Antibody design against a bacterial YlxR domain-containing protein

Target sequence: MAEVTNKSRPRHVPQRTCVACRRTTVKRDLVRIVRTPEGTVEIDASGKKSGRGAYLCRAQQCWQSALKKERLDYALKTKLTPAEKEALLQYAHSLPAQSEEG

Starting antibody Fv, numbered sequentially along each chain: VH: QVQLVQSGAEVKKPGSSVKVSCKASGGNFDDYFISWVRQAPGQGLEWMGRILAPYGIINYAQKFQGRVTITADKSTSTAYMELSSLRSEDTAVYYCARSPVSTVPRYNALDYWGQGTLVTVSS VL: DIQMTQSPSSVSASVGDRVTITCRASQGISSFLAWYQQTPGKAPKLLIYAASSLQSGVPSRFSGSGSGTDFTLTISSLQPEDFATYYCQQSYGSSWTFGPGTKVDIK

In silico complex, binder last:
Amino acid sequence: MAEVTNKSRPRHVPQRTCVACRRTTVKRDLVRIVRTPEGTVEIDASGKKSGRGAYLCRAQQCWQSALKKERLDYALKTKLTPAEKEALLQYAHSLPAQSEEG
Amino acid sequence: QVQLVQSGAEVKKPGSSVKVSCKASGGNFDDYFISWVRQAPGQGLEWMGRILAPYGIINYAQKFQGRVTITADKSTSTAYMELSSLRSEDTAVYYCARSPVSTVPRYNALDYWGQGTLVTVSS
Amino acid sequence: DIQMTQSPSSVSASVGDRVTITCRASQGISSFLAWYQQTPGKAPKLLIYAASSLQSGVPSRFSGSGSGTDFTLTISSLQPEDFATYYCQQSYGSSWTFGPGTKVDIK
Repeated sequence: MAEVTNKSRPRHVPQRTCVACRRTTVKRDLVRIVRTPEGTVEIDASGKKSGRGAYLCRAQQCWQSALKKERLDYALKTKLTPAEKEALLQYAHSLPAQSEEG
Repeated sequence: QVQLVQSGAEVKKPGSSVKVSCKASGGNFDDYFISWVRQAPGQGLEWMGRILAPYGIINYAQKFQGRVTITADKSTSTAYMELSSLRSEDTAVYYCARSPVSTVPRYNALDYWGQGTLVTVSS
Repeated sequence: DIQMTQSPSSVSASVGDRVTITCRASQGISSFLAWYQQTPGKAPKLLIYAASSLQSGVPSRFSGSGSGTDFTLTISSLQPEDFATYYCQQSYGSSWTFGPGTKVDIK
């Protein structure tokens, strides 16, 4: 006999959505990219930098897609410079080619 | 003020393992890759691998894949490199060094280095 | 892995000389190249990052140029403290490599 009542379990851990693939998962499984109040775009590995943030999976494919389709530009409300794009792609090279199934 | 302080020199026998520590201070440990680089006597520099602690991102040089293990303890701001199945040709000075993950102009350059740890492998 | 070569392997020079060291990558690495100086018994010191950017605190007599596969470090007027070994390093991708080094000796 199927269980008669569903137990609602509220979220206790913050979740965020990858701007490339739209997967939603716990914040620590994503990389935060931030536009600081000074207008610079930075990788925020500590999660403590001030500014507008966007999140990407720890997978090269998501970074390449987000940069090619300007999804990161849109999420950060800015136009990424060539130097910023190069540095973001360089960071992406440290990541697996595709995300682990979550 | 950024500082990387490594554990002391070690003498090891062939077939054993060594684990070298690298304690970082004077910065946010979570914002940097910690790399390990070795230098055999009279030889050049050899990059072994790196770790970015908050994401558990680890990359190894192909030559050391399977023998090196790089770990970190964020609570102590310390990275570790363990090299197993030691041979005499593993005698070298082992350095830790950091590189920022930030996009501003120092990406992927090893801007601060530890003092080095001599590991001698002899019978 | 990307192979790095350096030329020359060594050079004898006098104080005041212009010294040029070249570094070549086995494939394109854009501007992901750094240069390091090492004196005997000491850890390497970063001189140049991103192929041509001078690290803070490094004298302006050091300069870097190049992109793609061919890179150059120049010391415009050699000083006594510049007698050392110089290494290039590619930082493209997730597996880095150093060049074999160029030793700059006093003539």

Every structure and outcome here is a computer prediction, unconfirmed by experiment.

1. Heavy-chain Tyr107→Lys / light-chain Trp96→Phe replaced aromatics in CDR-H3 and CDR-L3 that had no steady target contact. The design ranked far above the start in predicted affinity and became the template, the best design so far. Lys107 made no steady contact and Phe96 only grazed target Gln90, but heavy-chain Arg106 gained a salt bridge to target Glu86, and heavy-chain Leu52 and Pro105 gained packing. The benefit was probably indirect, through loop positioning.

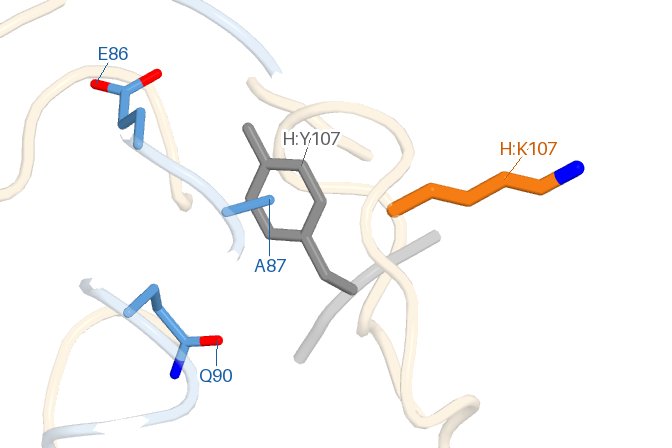
Heavy-chain Tyr107→Lys with target Glu86, Ala87 and Gln90, showing the old side chain in gray, the new in orange and the target in blue. Dashes in these pictures mark polar contacts in a single prediction; a bond that most other predictions lack is treated as absent in the text.

2. Heavy-chain Asp30→Tyr / light-chain Tyr92→Leu changed residues that packed on target Ser46 and His93, respectively. The result was a large loss in predicted affinity, and the template stayed. No reliable pose emerged, so contacts could not explain the loss.

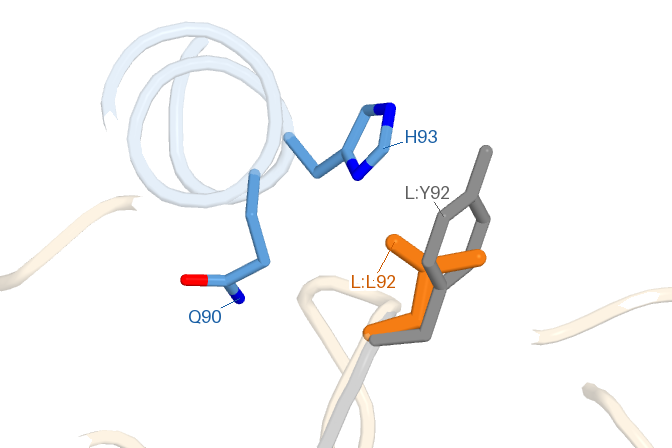
Light-chain Tyr92→Leu overlaid on the template's pose, with target Gln90 and His93.

3. Heavy-chain Phe33→Tyr / light-chain Phe32→Asn altered two rings, the first resting on target Tyr91 and the second on Glu86 and Gln90. The pair greatly weakened predicted binding and was dropped. The antibody docked differently, with Tyr33 hydrogen-bonding to target Glu86 and Asn32 lacking steady contact. Small, polar asparagine may have been unable to replace a ring's packing surface.

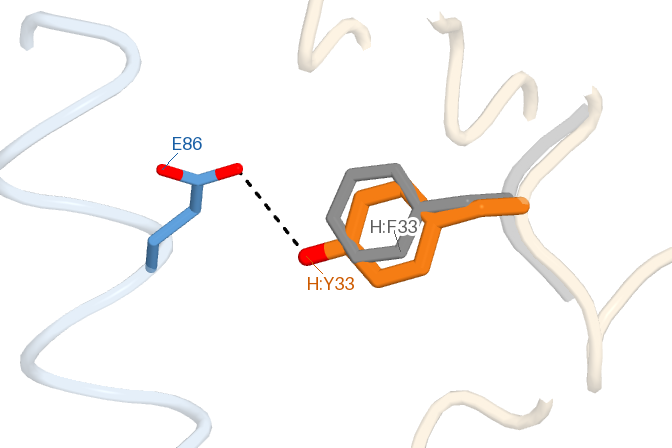
Heavy-chain Phe33→Tyr with target Glu86, the old binder overlaid on the new pose.

4. Heavy-chain Asp31→Glu / Arg50→Lys preserved both charges. Asp31 had hydrogen-bonded to the backbone of target Ser46, near the like-charged Asp44, while Arg50 had brushed target Ser94. The design ranked above the template in predicted affinity and replaced it. Glu31 remained near Asp44 but added contacts with target Ser46 and a salt bridge to Lys49, and Lys50 hydrogen-bonded to target Ser94. Glutamate's extra reach and lysine's compact tip probably fitted these partners better.

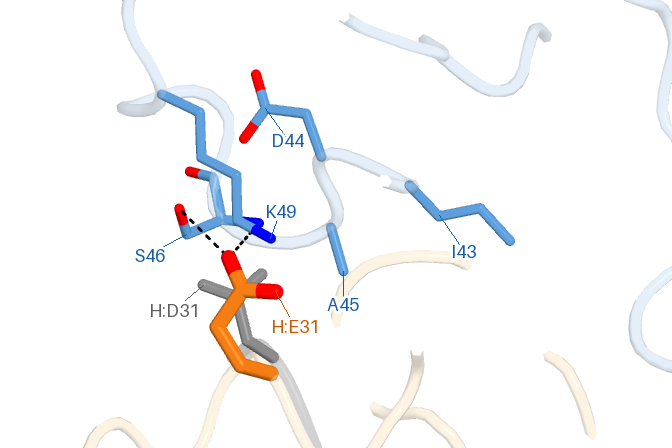
Heavy-chain Asp31→Glu with target Asp44, Ser46 and Lys49.

5. Heavy-chain Ile57→Val / Asn59→Gly shortened two CDR-H2 residues. Ile57 had packed on target Ser94 and Leu95, and Asn59 had hydrogen-bonded to the Ser94 backbone. Predicted affinity fell sharply, and the template stood. The pose was uncertain, although glycine could not have supplied asparagine's side-chain bonding.

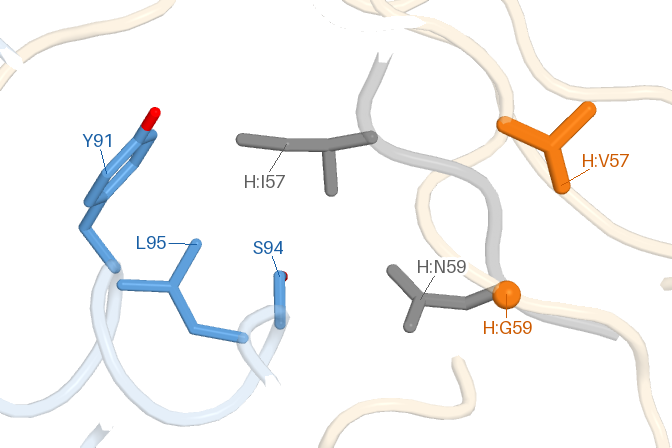
Heavy-chain Ile57→Val / Asn59→Gly overlaid on the template's pose, with target Tyr91, Ser94 and Leu95.

6. Heavy-chain Glu31→Pro / light-chain Phe32→Tyr changed the partner of target Ser46 and Lys49 and the ring on target Glu86 and Gln90. The mutations weakened predicted binding and were discarded. Tyr32 preserved the ring's packing, but Pro31 only packed on target Ala45. Losing glutamate's polar contacts probably outweighed a new salt bridge from heavy-chain Lys107 to target Glu86.

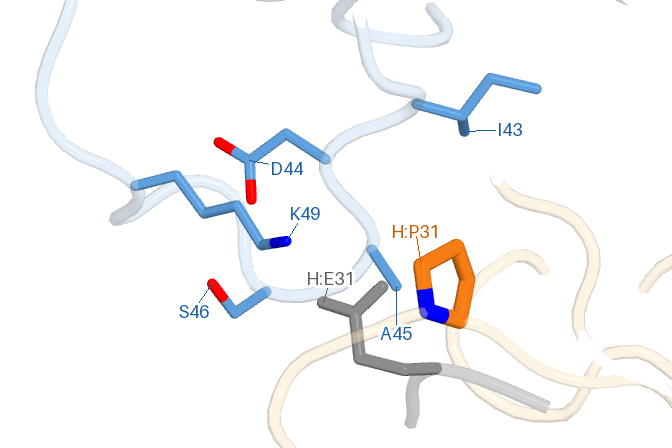
Heavy-chain Glu31→Pro with target Ala45, Ser46 and Lys49.

7. Light-chain Phe32→Lys / Tyr92→Trp replaced the rings lying against target Glu86, Gln90 and His93. The design ranked far below the template in predicted affinity and was set aside. The pose changed, and neither new residue held a steady contact. Lysine might have paired with target Glu86, but this site apparently depended more on packing.

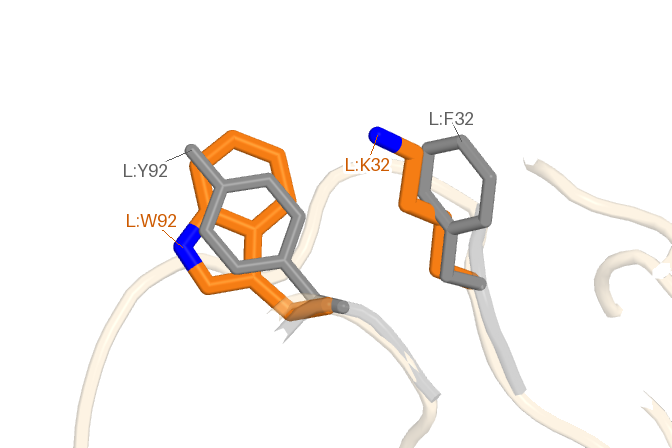
Light-chain Phe32→Lys / Tyr92→Trp, the old binder overlaid on the new pose, with no target residue near enough to draw.

8. Heavy-chain Glu31→Arg / Pro54→Asn / Asn59→Gln / light-chain Ser94→Ile changed residues touching target Ser46 and Lys49, Ala45, Ser94 and, lightly, His93. A large predicted affinity loss left the template in place. No dependable pose was found. Arg31 may have repelled target Lys49, but the four effects could not be separated.

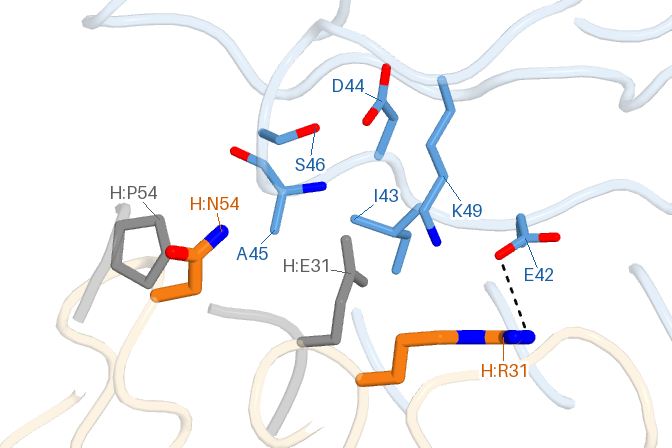
Heavy-chain Glu31→Arg / Pro54→Asn with target Asp44, Ala45, Ser46 and Lys49.

9. Light-chain Phe32→Leu / Phe96→Thr removed the ring packed on target Glu86 and Gln90 and another that grazed Gln90. This greatly weakened predicted binding and was not retained. Leu32 kept target Gln90 but lost Glu86, and Thr96 had no steady contact. Hydrophobicity without a broad, flat face seemed insufficient at light-chain 32.

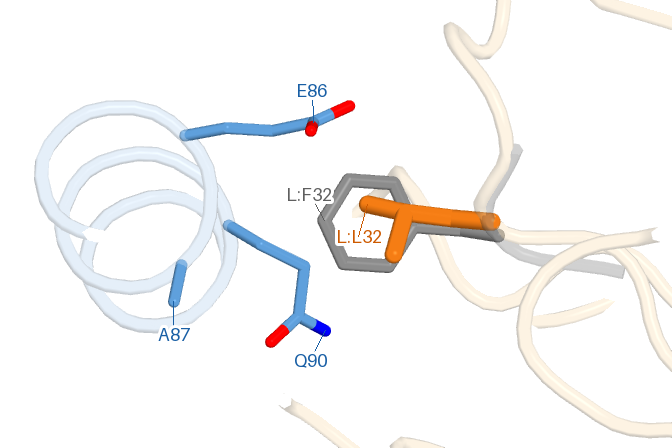
Light-chain Phe32→Leu with target Glu86, Ala87 and Gln90.

10. Heavy-chain Lys50→Ser / light-chain Ser94→Thr changed a hydrogen-bond partner of target Ser94 and a residue that skimmed target His93 and Ser94. Predicted affinity fell far below that of the template, which was kept. The pose was unreliable, but Ser50 was plausibly too short to replace lysine's bond.

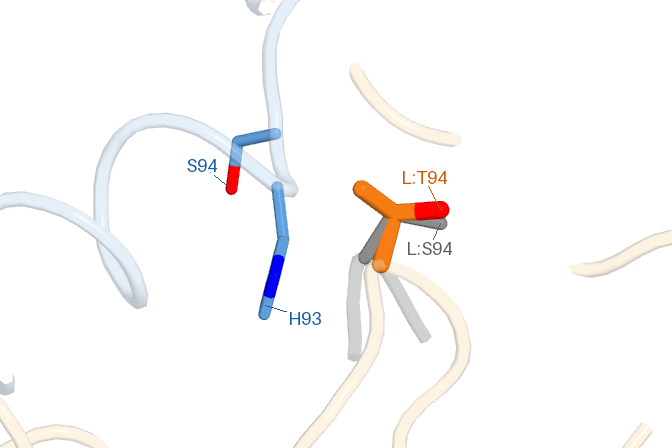
Light-chain Ser94→Thr overlaid on the template's pose, with target His93 and Ser94.

11. Heavy-chain Phe33→Trp / Pro54→Ala / Ser102→Asn / light-chain Phe32→Trp changed residues that had, in order, packed on target Tyr91, packed on Ala45, grazed Ala87, and covered Glu86 and Gln90. Predicted affinity rose, and this became the template. Trp33 added target Ser94, Ala54 kept Ala45, and Asn102 packed on target Glu42 and Ile43 while hydrogen-bonding to the Ile43 backbone. Trp32 added packing on target Ala87 and a hydrogen bond to Glu86. Larger rings and new polar contacts probably outweighed the losses, which included the bond from heavy-chain Thr103 to the target Val41 backbone.

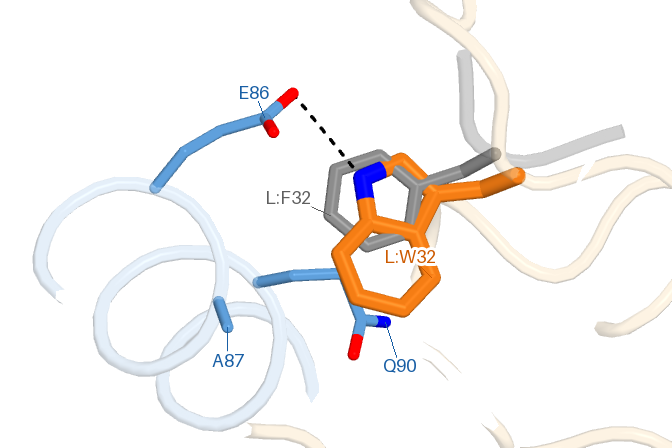
Light-chain Phe32→Trp with target Glu86, Ala87 and Gln90.

12. Heavy-chain Glu31→Asp / Asn102→Ser / Arg106→Ser / light-chain Gly93→Tyr altered the partners of target Ser46, Ile43 and Glu86, plus a glycine grazing Gln90 and His93. The set weakened predicted binding and was dropped. Asp31 still bonded to target Ser46, Ser102 switched to target Ala87 and Gln90, and Tyr93 packed on target His93. Ser106 had no steady contact, so the lost salt bridge was one likely cost.

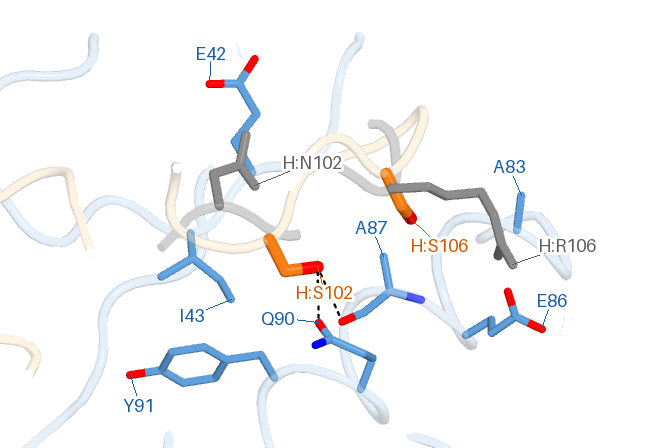
Heavy-chain Asn102→Ser / Arg106→Ser with target Ile43, Glu86, Ala87 and Gln90.

13. Heavy-chain Ala54→Asp / Tyr55→Trp changed two residues packed on target Ala45. Tyr55 had also contacted target Val31 and Arg58 and hydrogen-bonded to the Asp44 backbone. The design ranked below the template in predicted affinity and did not replace it. Trp55 reached target Leu30 but lost the Asp44 bond, while Asp54 only skimmed Ala45. This patch probably preferred tyrosine's hydroxyl beside an uncharged neighbor.

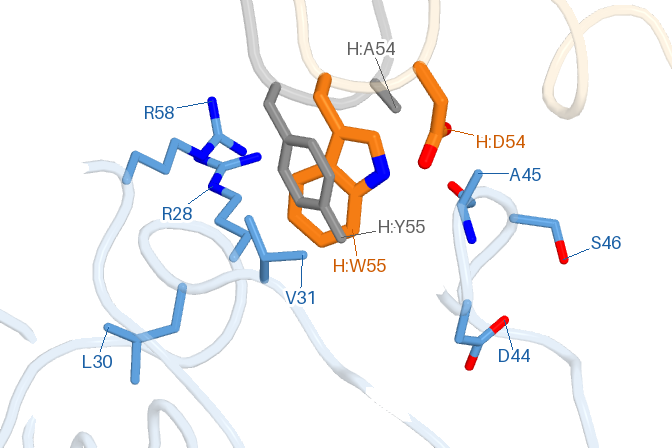
Heavy-chain Ala54→Asp / Tyr55→Trp with target Leu30, Val31, Asp44, Ala45 and Arg58.

14. Heavy-chain Asp30→Lys / Thr103→Ala / light-chain Ser91→Arg / Tyr92→Arg changed residues touching target Ser46, Ala87, Gln90 and His93. The predicted affinity loss was large, and the template remained. No trustworthy pose showed why, though three added positive side chains may have been hard to accommodate.

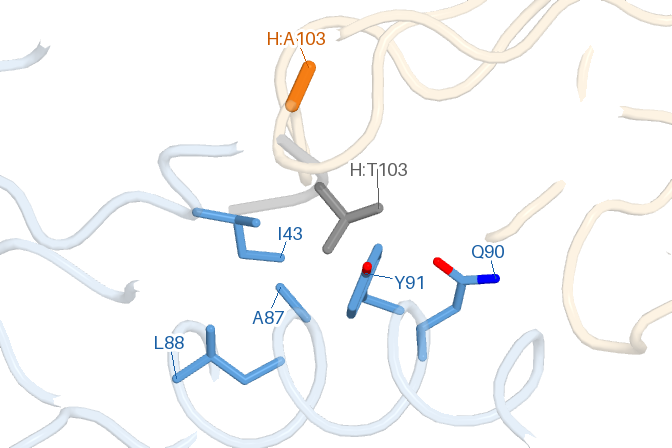
Heavy-chain Thr103→Ala overlaid on the template's pose, with target Ile43, Ala87 and Gln90.

15. Heavy-chain Asp30→Asn / Glu31→Asp / Lys50→Arg / Asn102→Thr changed two partners of target Ser46 and those of target Ser94 and Ile43. These mutations greatly weakened predicted binding and were discarded. Asn30 and Asp31 still touched target Ser46, but Arg50 lost the Ser94 hydrogen bond and Thr102 had no steady contact. Those losses probably mattered, despite heavy-chain Thr103 regaining target Val41.

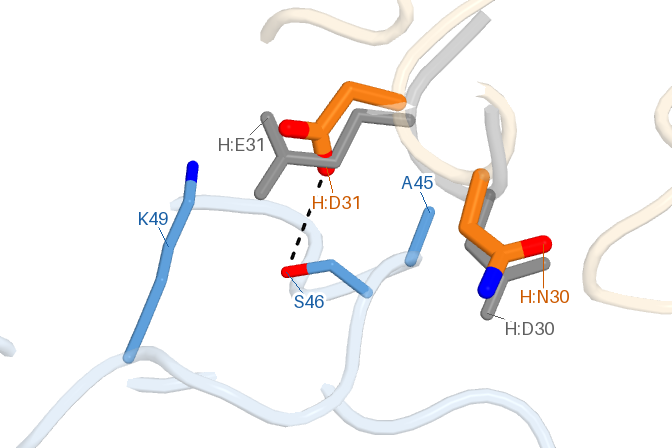
Heavy-chain Asp30→Asn / Glu31→Asp with target Ala45, Ser46 and Lys49.

16. Heavy-chain Lys50→Arg / Thr103→Pro replaced the lysine bonded to target Ser94 and a threonine grazing target Ala87 and Gln90. The design ranked below the template in predicted affinity and was not kept. Pro103 packed on target Ile43, Ala87 and Tyr91, but Arg50 again only brushed Ser94. The extra packing apparently did not repay that lost bond, or proline strained the loop.

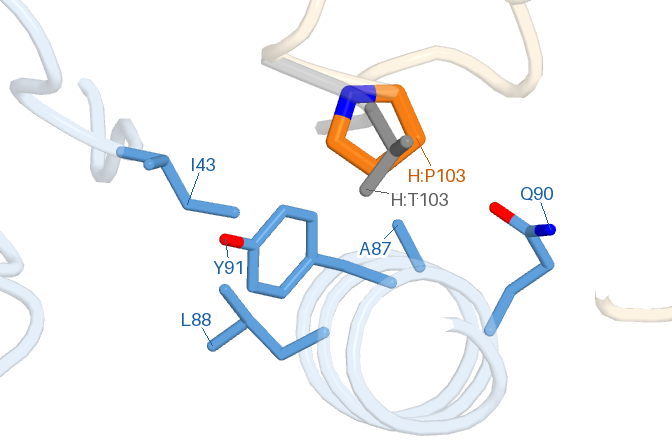
Heavy-chain Thr103→Pro with target Ile43, Ala87 and Tyr91.

Design 11 was the best overall, with a confidently modelled interface and predicted affinity far above the start. It carried heavy-chain Asp31→Glu / Phe33→Trp / Arg50→Lys / Pro54→Ala / Ser102→Asn / Tyr107→Lys and light-chain Phe32→Trp / Trp96→Phe.

Final sequence: VH: QVQLVQSGAEVKKPGSSVKVSCKASGGNFDEYWISWVRQAPGQGLEWMGKILAAYGIINYAQKFQGRVTITADKSTSTAYMELSSLRSEDTAVYYCARSPVNTVPRKNALDYWGQGTLVTVSS VL: DIQMTQSPSSVSASVGDRVTITCRASQGISSWLAWYQQTPGKAPKLLIYAASSLQSGVPSRFSGSGSGTDFTLTISSLQPEDFATYYCQQSYGSSFTFGPGTKVDIK

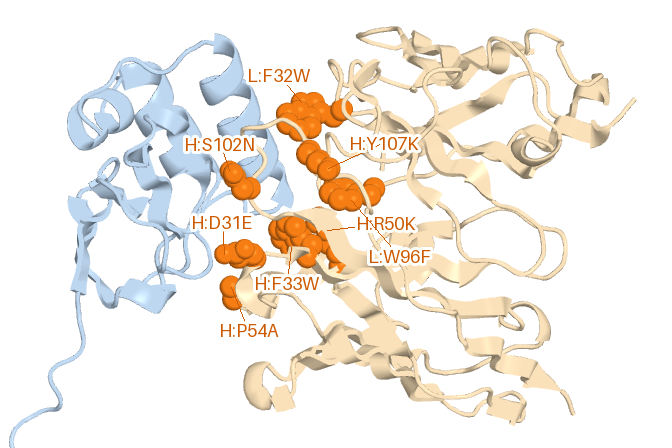
The final complex, with the target in pale blue, the antibody in pale orange and side chains differing from the start as orange spheres.

Because mutations always came in groups, each preference was an inference. Along the target helix spanning Glu86 to Ser94, the predictions favored aromatic faces: tryptophan at light-chain 32 and heavy-chain 33, and tyrosine at light-chain 92. They also favored polar partners there, with heavy-chain Arg106 pairing with target Glu86, and heavy-chain Lys50 and Asn59 bonding to target Ser94.

Around target Ile43 to Ser46, the predictions favored heavy-chain Asn102 and Tyr55 for backbone hydrogen bonds, a small nonpolar residue at heavy-chain 54, and acidic heavy-chain Asp30 and Glu31 beside target Ser46. They disfavored designs that removed the ring at light-chain 32, replaced light-chain Tyr92, lost the acids at heavy-chain 30 or 31, or traded well-placed hydrogen bonds for extra packing.